The starting design was a nanobody (VHH) that sat against bacteriophage lambda head decoration protein D, using all three of its CDR loops and part of its framework. Every structure and every effect on binding described here was computed, not measured.

Target sequence: MGLTGVKRTGTQGFQKVVFENVVDTLPGGLILDVKKADYPNGYVPEGTLVGRDPATGIGKVLTAVDGAIKPIGLTHRASEVSDGGNTFANGVVISGTARIKALPSVLQTIAADLAKALPRITLV

Starting nanobody: QLQLVESGGGLVQAGGSLRLSCTASGSTEIMGWFRQGPGKEREFVAVIFWNGSTTYYVDSVKGRFTISRDNAKNTLYLQMNSLKSEDTAVYYCAANEGGIIEFAYWGKGTRVTVSS

Folding the sequences together gives this model.
Amino acid sequence: MGLTGVKRTGTQGFQKVVFENVVDTLPGGLILDVKKADYPNGYVPEGTLVGRDPATGIGKVLTAVDGAIKPIGLTHRASEVSDGGNTFANGVVISGTARIKALPSVLQTIAADLAKALPRITLV
Amino acid sequence: QLQLVESGGGLVQAGGSLRLSCTASGSTEIMGWFRQGPGKEREFVAVIFWNGSTTYYVDSVKGRFTISRDNAKNTLYLQMNSLKSEDTAVYYCAANEGGIIEFAYWGKGTRVTVSS
């Protein structure tokens, strides 16, 4: 009756990643204004909420949805932060399905408002 | 390095109230309470932003729990009313580093036991 016998055929990556499905991403990615000191592991994690500063076009990591910079989407993959700071987020998911429990922990706490701010992303 | 120290846990009968406190060694952008009940994973309870008015709660505690903060004292509070046996857990204070979307700092927890 237990869960024994579950086959492990190519699904391990899906259990660890934020996105079950990616439908659309921001063309051209996004340069993020970050400091390496803020990321001791050297990476901006997958599923990071980002927006674009309308005055500069530079991307910002967001901890809330109701600030001055509007959310665009969630980063598709972890992005390495350079020694000089800043990073390039190759993919910013604007449409798809993301797992709430795999999001960075601050985002998990605001999931209801996150869903409203990113209406093309389904949070499960 | 930011330190978080919880207090105020204890034994309380169902329907009763408790107030938890968490003192931070410095200022923070977002603070919150998480809990881990017997045999369960740690779960989100409530968070509050620096402005003191932006708050989020898990559905099971809405209307019963109130999160607040006193930024002058770097202190976070959780007022827990109408307590139920399912609220029995170790309650953890957590905080992010400013602008960072992970909760990087955690207290050691304070135990709340709700008896029926």
């Amino acid at each position: 009756m237990g869960l024994t016998g579950v086959k492990r055929t190519g699904t391990q990556g899906f259990q660890k990643v934020v996105f079950e499905n990616v439908v659309d991403t921001l063309p051209g990615g996004l340069i993020l204004d970050v400091k390496k000191a803020d990321y001791p592991n050297g990476y901006v994690p997958e599923g990071t909420l980002v927006g674009r500063d309308p005055a500069t076009g530079i991307g910002k990591v967001l901890t809330a949805v109701d600030g001055a910079i509007k959310p665009i989407g969630l980063t598709h993959r972890a992005s390495e932060v350079s020694d000089g700071g800043n990073t390039f987020a190759n993919g910013v998911v604007i449409s798809g399905t993301a797992r709430i429990k795999a999001l960075p922990s601050v985002l998990q706490t605001i999931a209801a408002d996150l869903a409203k701010a990113l209406p093309r992303i389904t949070l499960v | 390095q930011l330190q978080l120290v919880e207090s105020g846990g204890g034994l309380v009968q169902a329907g009763g109230s408790l107030r938890l406190s968490c003192t931070a060694s410095g200022s923070t952008e977002i603070m919150g309470w998480f809990r881990q009940g017997p045999g369960k994973e740690r779960e989100f309870v409530a968070v509050i932003f620096w402005n003191g008015s932006t708050t989020y709660y898990v559905d099971s505690v809405k209307g019963r729990f109130t999160i607040s903060r006193d930024n002058a004292k770097n202190t976070l509070y959780l007022q827990m009313n109408s307590l139920k046996s399912e609220d029995t857990a170790v309650y953890y204070c957590a905080a992010n580093e400013g602008g960072i979307i992970e909760f990087a700092y955690w207290g050691k927890g304070t135990r709340v036991t709700v008896s029926s």

Numbering runs sequentially along each chain and follows no antibody scheme. In the binder's CDR3, Ile101 nestled among target Thr48, Thr63, Pro104 and Leu107, while its backbone hydrogen-bonded to that of target Ser105 and Val106. Binder Glu102 and Phe103 also bonded to Ser105, and binder Ile100 leaned on target Asp38 and Tyr39.

Binder Phe44, Val47, Phe49 and Tyr56 together covered the target's helical surface around Thr109, Ile110 and Asp113. From CDR1, Glu29 reached Thr63 in a target loop. Each design below was built from the best one up to that point, which I call the reference, and compared with it.

Scoring F103V suggested poorer binding to the target. In the reference, this CDR3 phenylalanine lay against target Ser105, Val106 and Thr109, with a hydrogen bond from its backbone to Ser105. The valine design could not be placed reliably, so its contacts are unknown, but a short, branched side chain probably could not span the helical surface that the ring covered.

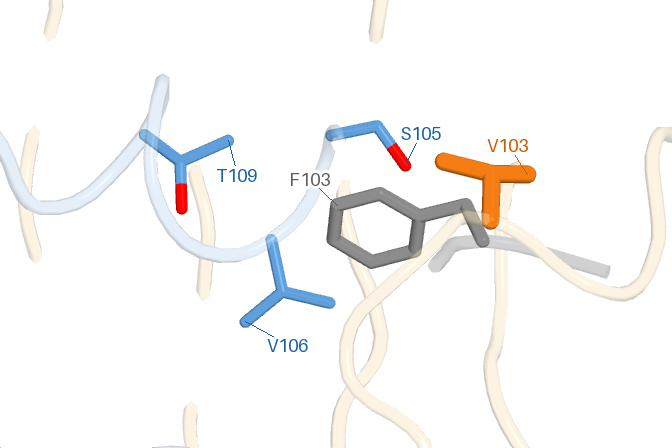
F103V laid onto the reference pose near Ser105, Val106 and Thr109, with the old side chain in gray, the new one in orange and target residues in blue. Each close-up shows one of several predicted models, with close polar atoms joined by dashes; only those that persist from model to model count as bonds in the text.

The I30T mutation was predicted to compromise affinity. Ile30, in CDR1, only grazed target Thr63 and Val106, and the threonine version had no dependable pose. Such light contact does not explain the loss, although a nonpolar residue here may have helped to shape the loop.

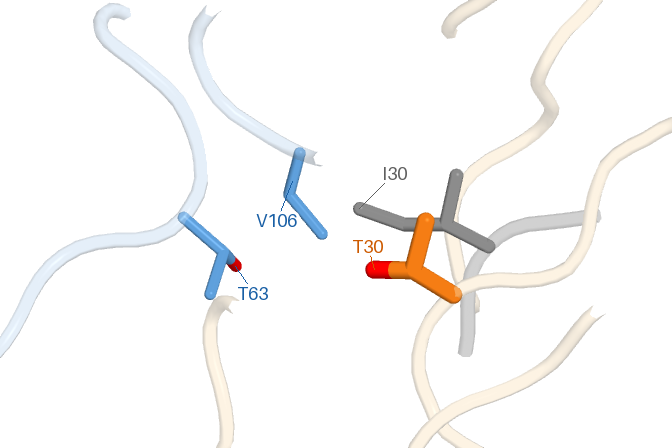
I30T beside target Thr63 and Val106.

With Y56F in place, the binder underperformed the reference in the prediction. Tyr56, at the far end of CDR2, rested on target Thr109, Ile110 and Asp113 and hydrogen-bonded to the aspartate. The new pose was uncertain, but phenylalanine keeps the ring and lacks only the hydroxyl, which points to that hydrogen bond as useful.

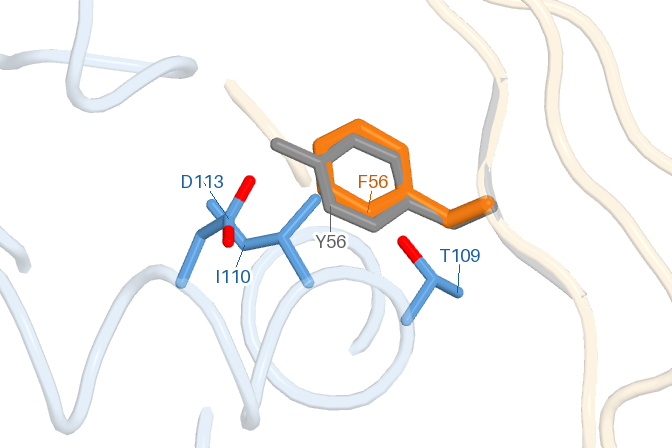
Y56F superimposed on the reference pose, with target Thr109, Ile110 and Asp113.

F103M left the binder's modelled hold on the target looser. Methionine is longer and more flexible than valine, yet it too gave no clear arrangement to replace the ring's contacts with target Ser105, Val106 and Thr109. I would infer that the broad, flat shape of phenylalanine mattered along with its hydrophobicity.

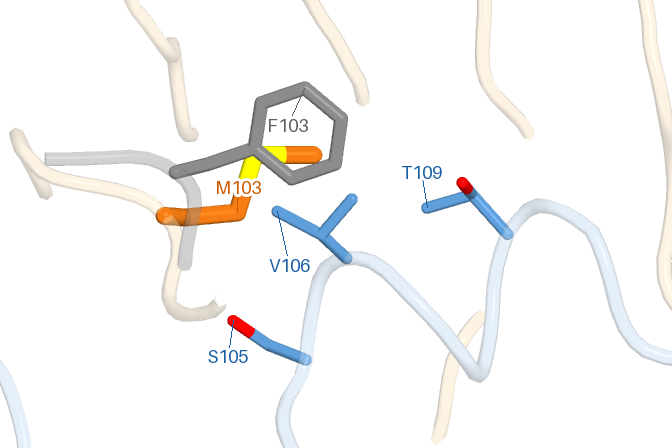
F103M next to target Ser105, Val106 and Thr109.

The calculation for F49I suggested weaker binding. Phe49, in CDR2, bridged target Ala64 in a loop and Ile110 in a helix. Where isoleucine would sit was unresolved, but it may have lacked the reach to touch both. The starting design remained the reference.

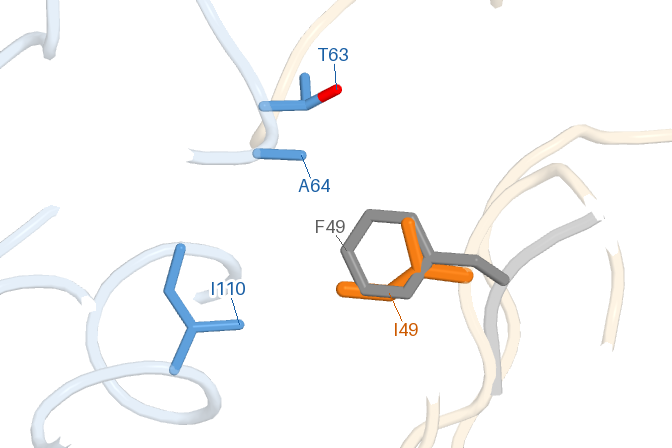
F49I laid onto the reference pose, with target Thr63, Ala64 and Ile110.

Together, T54M, Y56L and I101V lowered the predicted affinity and left the pose in doubt. Binder Thr54, in CDR2, had merely brushed target Asp66, whereas Tyr56 and Ile101 were closely engaged. Leucine cannot make the tyrosine's hydrogen bond to target Asp113, and valine offers less surface to target Thr48, Thr63, Pro104 and Leu107. Either could have hurt, but the loss cannot be assigned to one mutation.

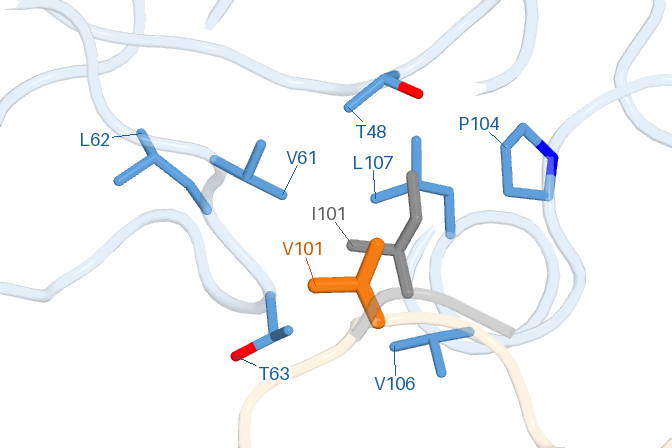
I101V from the combined design, overlaid on the reference pose among target Thr48, Val61, Leu62, Thr63, Pro104, Val106 and Leu107.

With F49Y in place, the binder was predicted to outperform the reference by a wide margin. Tyrosine kept the phenylalanine's contacts with target Ala64 and Ile110 and added a hydrogen bond to the backbone of target Thr63. Loops often leave backbone groups free to take a partner, and the ring was apparently well placed to deliver a hydroxyl without giving up its packing. This design became the reference, carrying Tyr49 forward.

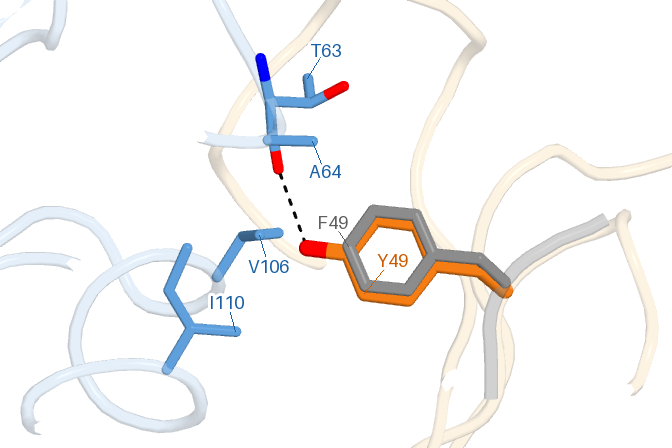
F49Y with target Thr63, Ala64, Val106 and Ile110.

The combination of I30L, V47I and N96D left the computed hold far looser, with no trustworthy pose. In the reference, binder Ile30 touched target Val106, binder Val47 met target Thr109, and Asn96, at the base of CDR3, skimmed target Thr63 and Val106. The changes look conservative, but they moved a branch point, added bulk and put a charge near a nonpolar surface. Their separate effects are unknown.

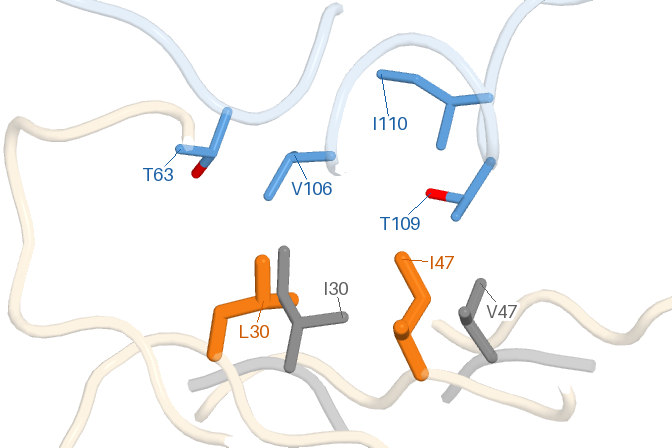
I30L and V47I near target Thr63, Val106, Thr109 and Ile110.

Scoring F103P suggested much poorer binding, and the binder's position could not be established. Proline removed the ring that had covered target Ser105, Val106 and Thr109. It also has no backbone NH and restricts the chain's shape, so it may well have disrupted the backbone hydrogen bond to Ser105 too.

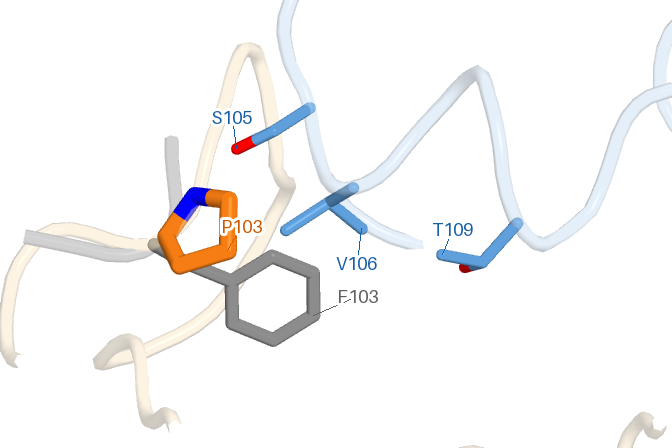
F103P placed on the reference pose beside target Ser105, Val106 and Thr109.

The E29T mutation severely compromised predicted affinity. Binder Glu29 had both lain against target Thr63 and hydrogen-bonded to it. No reliable contacts emerged for threonine, which can form hydrogen bonds but was plausibly too short to make this one from CDR1.

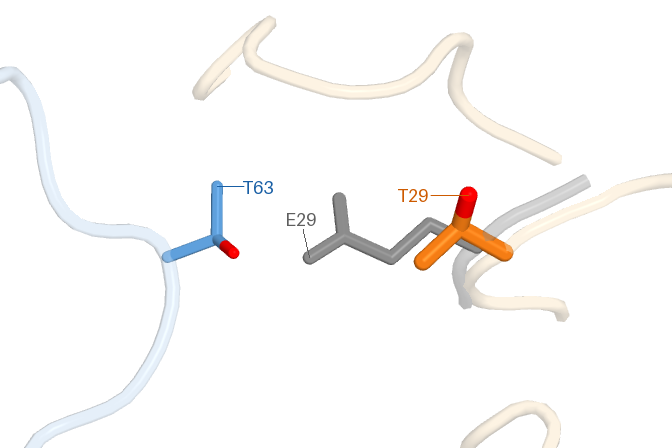
E29T and target Thr63.

Carrying I101R, the binder fell far short of the reference in the prediction and had no settled pose. Isoleucine had fitted among target Thr48, Thr63, Pro104 and Leu107. A long, charged arginine would be costly to bury in that largely nonpolar pocket, and moving it out could strain the backbone bonds to target Ser105 and Val106.

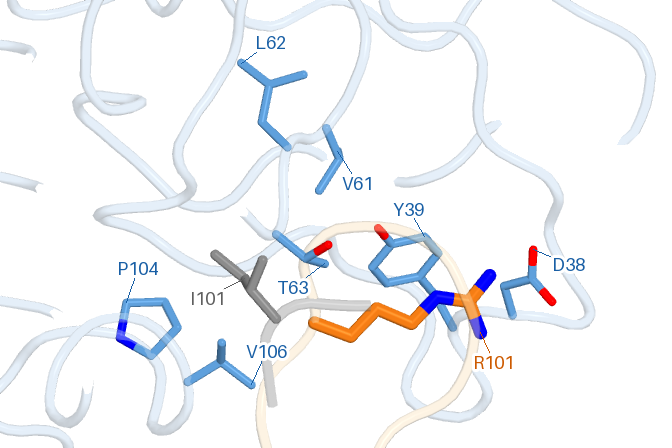
I101R overlaid on the reference pose, with target Asp38, Tyr39, Val61, Leu62, Thr63, Pro104 and Val106.

N96Y, I100N and I101W together left the modelled grip much weaker. These CDR3 mutations put large rings at the lightly engaged position 96 and the enclosed position 101, and replaced the isoleucine lying on target Asp38 and Tyr39 with a small polar residue. Crowding is a reasonable guess, but the pose was uncertain and no single mutation was isolated.

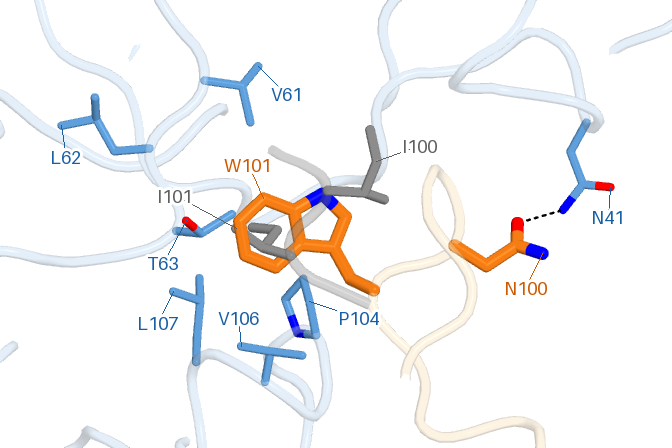
I101W and I100N with target Asn41, Val61, Leu62, Thr63, Pro104, Val106 and Leu107.

Evaluating I101F alone suggested far poorer binding, again without a dependable placement. Phenylalanine is as nonpolar as the isoleucine it replaced, so size and shape were the likelier problem. The space between target Thr63, Pro104 and Leu107 seemed too tight for a rigid aromatic ring.

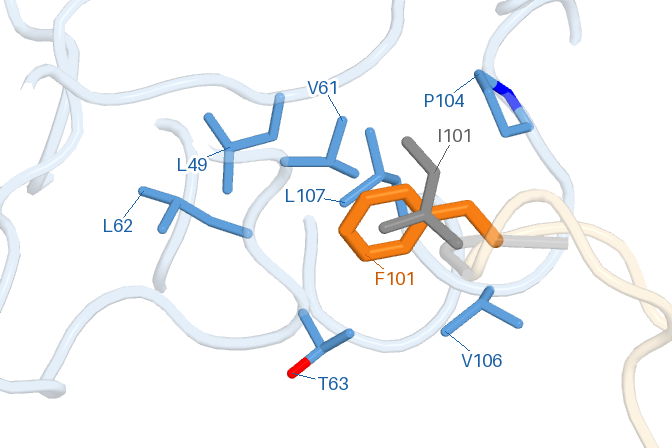
I101F among target Leu49, Val61, Leu62, Thr63, Pro104, Val106 and Leu107.

The N96F mutation was predicted to cut affinity sharply. Binder Asn96 had only glancing contact with target Thr63 and Val106, and the mutant could not be positioned with confidence, so the contacts do not account for so large an effect. A bulkier, nonpolar residue may have disturbed the base of CDR3.

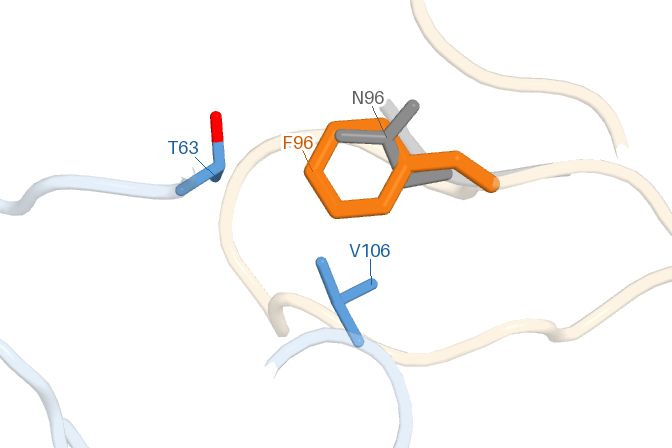
N96F near target Thr63 and Val106.

With E29L, I101E and E102Y in place, the binder heavily underperformed the reference in the calculation, and its pose was unresolved. Leucine could not keep Glu29's hydrogen bond to target Thr63, and glutamate brought a charge to the pocket that Ile101 had filled. Binder Glu102 had rested on target Pro104 and bonded to both the backbone and side chain of Ser105, which tyrosine would struggle to copy. Any of these could have contributed.

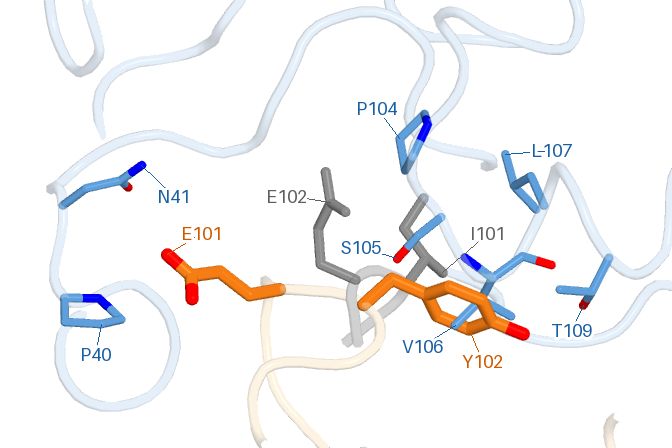
I101E and E102Y laid onto the reference pose, with target Pro40, Asn41, Pro104, Ser105, Val106, Leu107 and Thr109.

I101P left the predicted hold tighter than that of the reference. Proline retained the contacts with target Thr63, Pro104 and Leu107, exchanged Thr48 for Val61, and preserved the backbone hydrogen bonds with Ser105 and Val106. Its carbonyl can still accept such bonds, and its compact, nonpolar ring probably suited the pocket while perhaps steadying the loop. The design with Tyr49 and Pro101 became the reference.

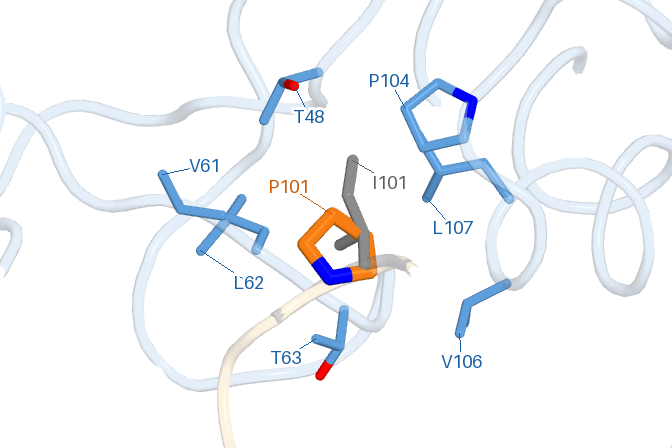
I101P among target Thr48, Val61, Leu62, Thr63, Pro104, Val106 and Leu107.

Scoring E97K, I100Q and P101I together suggested better binding. In CDR3, Glu97 had sat close to the like charge of target Asp38. Lysine made no lasting target contact but presumably relieved that repulsion. Where Ile100 had leaned on target Asp38 and Tyr39, Gln100 lay against Asp38 and hydrogen-bonded to its backbone.

The restored Ile101 touched target Pro45 and Thr48 as well as Val61, Thr63, Pro104 and Leu107. It kept the backbone bond to Val106, though not to Ser105, and the backbones of binder Gly99 and Ile101 both bonded to target Tyr39. Binder Tyr49 lost contact with target Ile110. The loop seemed to have settled differently as a whole, so this does not show that isoleucine alone beat proline. All three mutations passed into the new reference.

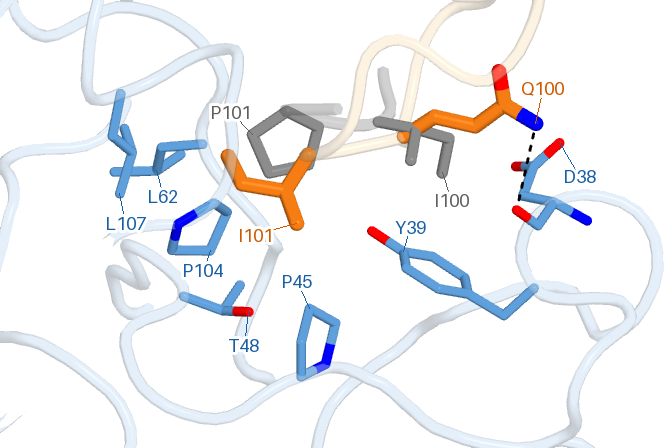
P101I and I100Q with target Asp38, Tyr39, Pro45, Thr48, Leu62, Pro104 and Leu107.

The N96L mutation greatly reduced the expected affinity. Leucine pressed against target Val106, which asparagine had hardly reached, but binder Glu29 lost both its hydrogen bond and its packing with target Thr63, and binder Tyr49 came away from target Ala64. As with phenylalanine, a nonpolar replacement for Asn96 fared poorly, here apparently by unsettling its neighbors.

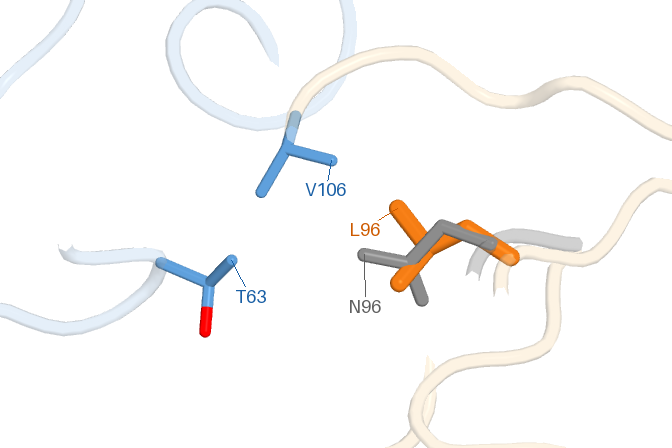
N96L beside target Thr63 and Val106.

With Q100L in place, the binder was computed to underperform the reference. Leucine touched target Asp38 and Tyr39 but could not make the glutamine's hydrogen bond to the Asp38 backbone. The bonds from binder Gly99 and Ile101 to Tyr39 also disappeared, as did Ile101's contact with target Pro45, although binder Tyr49 regained target Ile110. This suggests that Gln100 helped hold the surrounding loop in place, and it was retained.

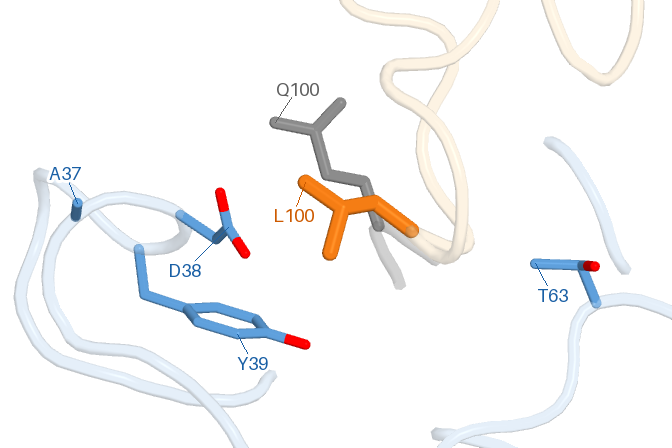
Q100L near target Ala37, Asp38, Tyr39 and Thr63.

The best design overall carried F49Y, E97K and I100Q, with isoleucine at position 101 as at the start. It was predicted to bind far better than the starting nanobody, and its interface was modelled with confidence.

Best design: QLQLVESGGGLVQAGGSLRLSCTASGSTEIMGWFRQGPGKEREFVAVIYWNGSTTYYVDSVKGRFTISRDNAKNTLYLQMNSLKSEDTAVYYCAANKGGQIEFAYWGKGTRVTVSS

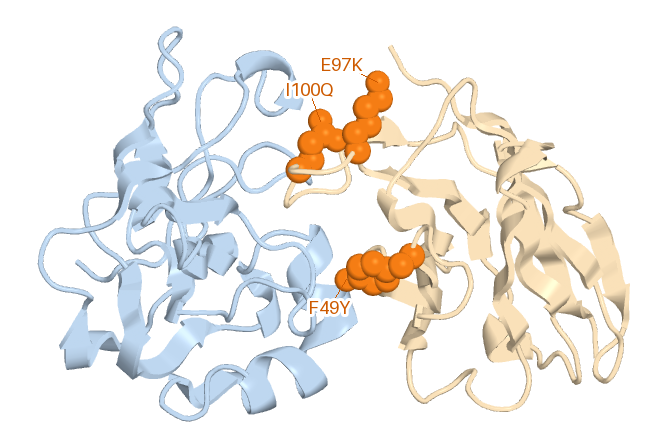
The whole final complex, with the target in pale blue, the binder in pale orange and the side chains changed by F49Y, E97K and I100Q as orange spheres.

For this target, the predictions favored a CDR3 that put a compact, nonpolar residue at position 101, isoleucine or proline, into the pocket around target Thr63, Pro104 and Leu107. Next to it, binder Glu102 and Phe103 bonded to target Ser105, and the phenylalanine ring was preferred to every replacement tried. Near target Asp38 and Tyr39, glutamine at binder position 100 did better than leucine. Removing the negative charge at 97 may also have helped, though it was never tested alone.

Outside CDR3, the predictions favored side chains that both packed and made a hydrogen bond: Tyr49 to the backbone of target Thr63, Tyr56 to target Asp113, and Glu29 to target Thr63. Nonpolar Ile30, Phe44 and Val47 completed the binder's cover of target Val106 and Thr109. The changes to avoid, on these predictions, were charge or aromatic bulk at 101, hydrophobic replacements for Asn96, threonine at 29 or 30, and loss of the rings at 49 and 103 or the hydroxyls at 49 and 56.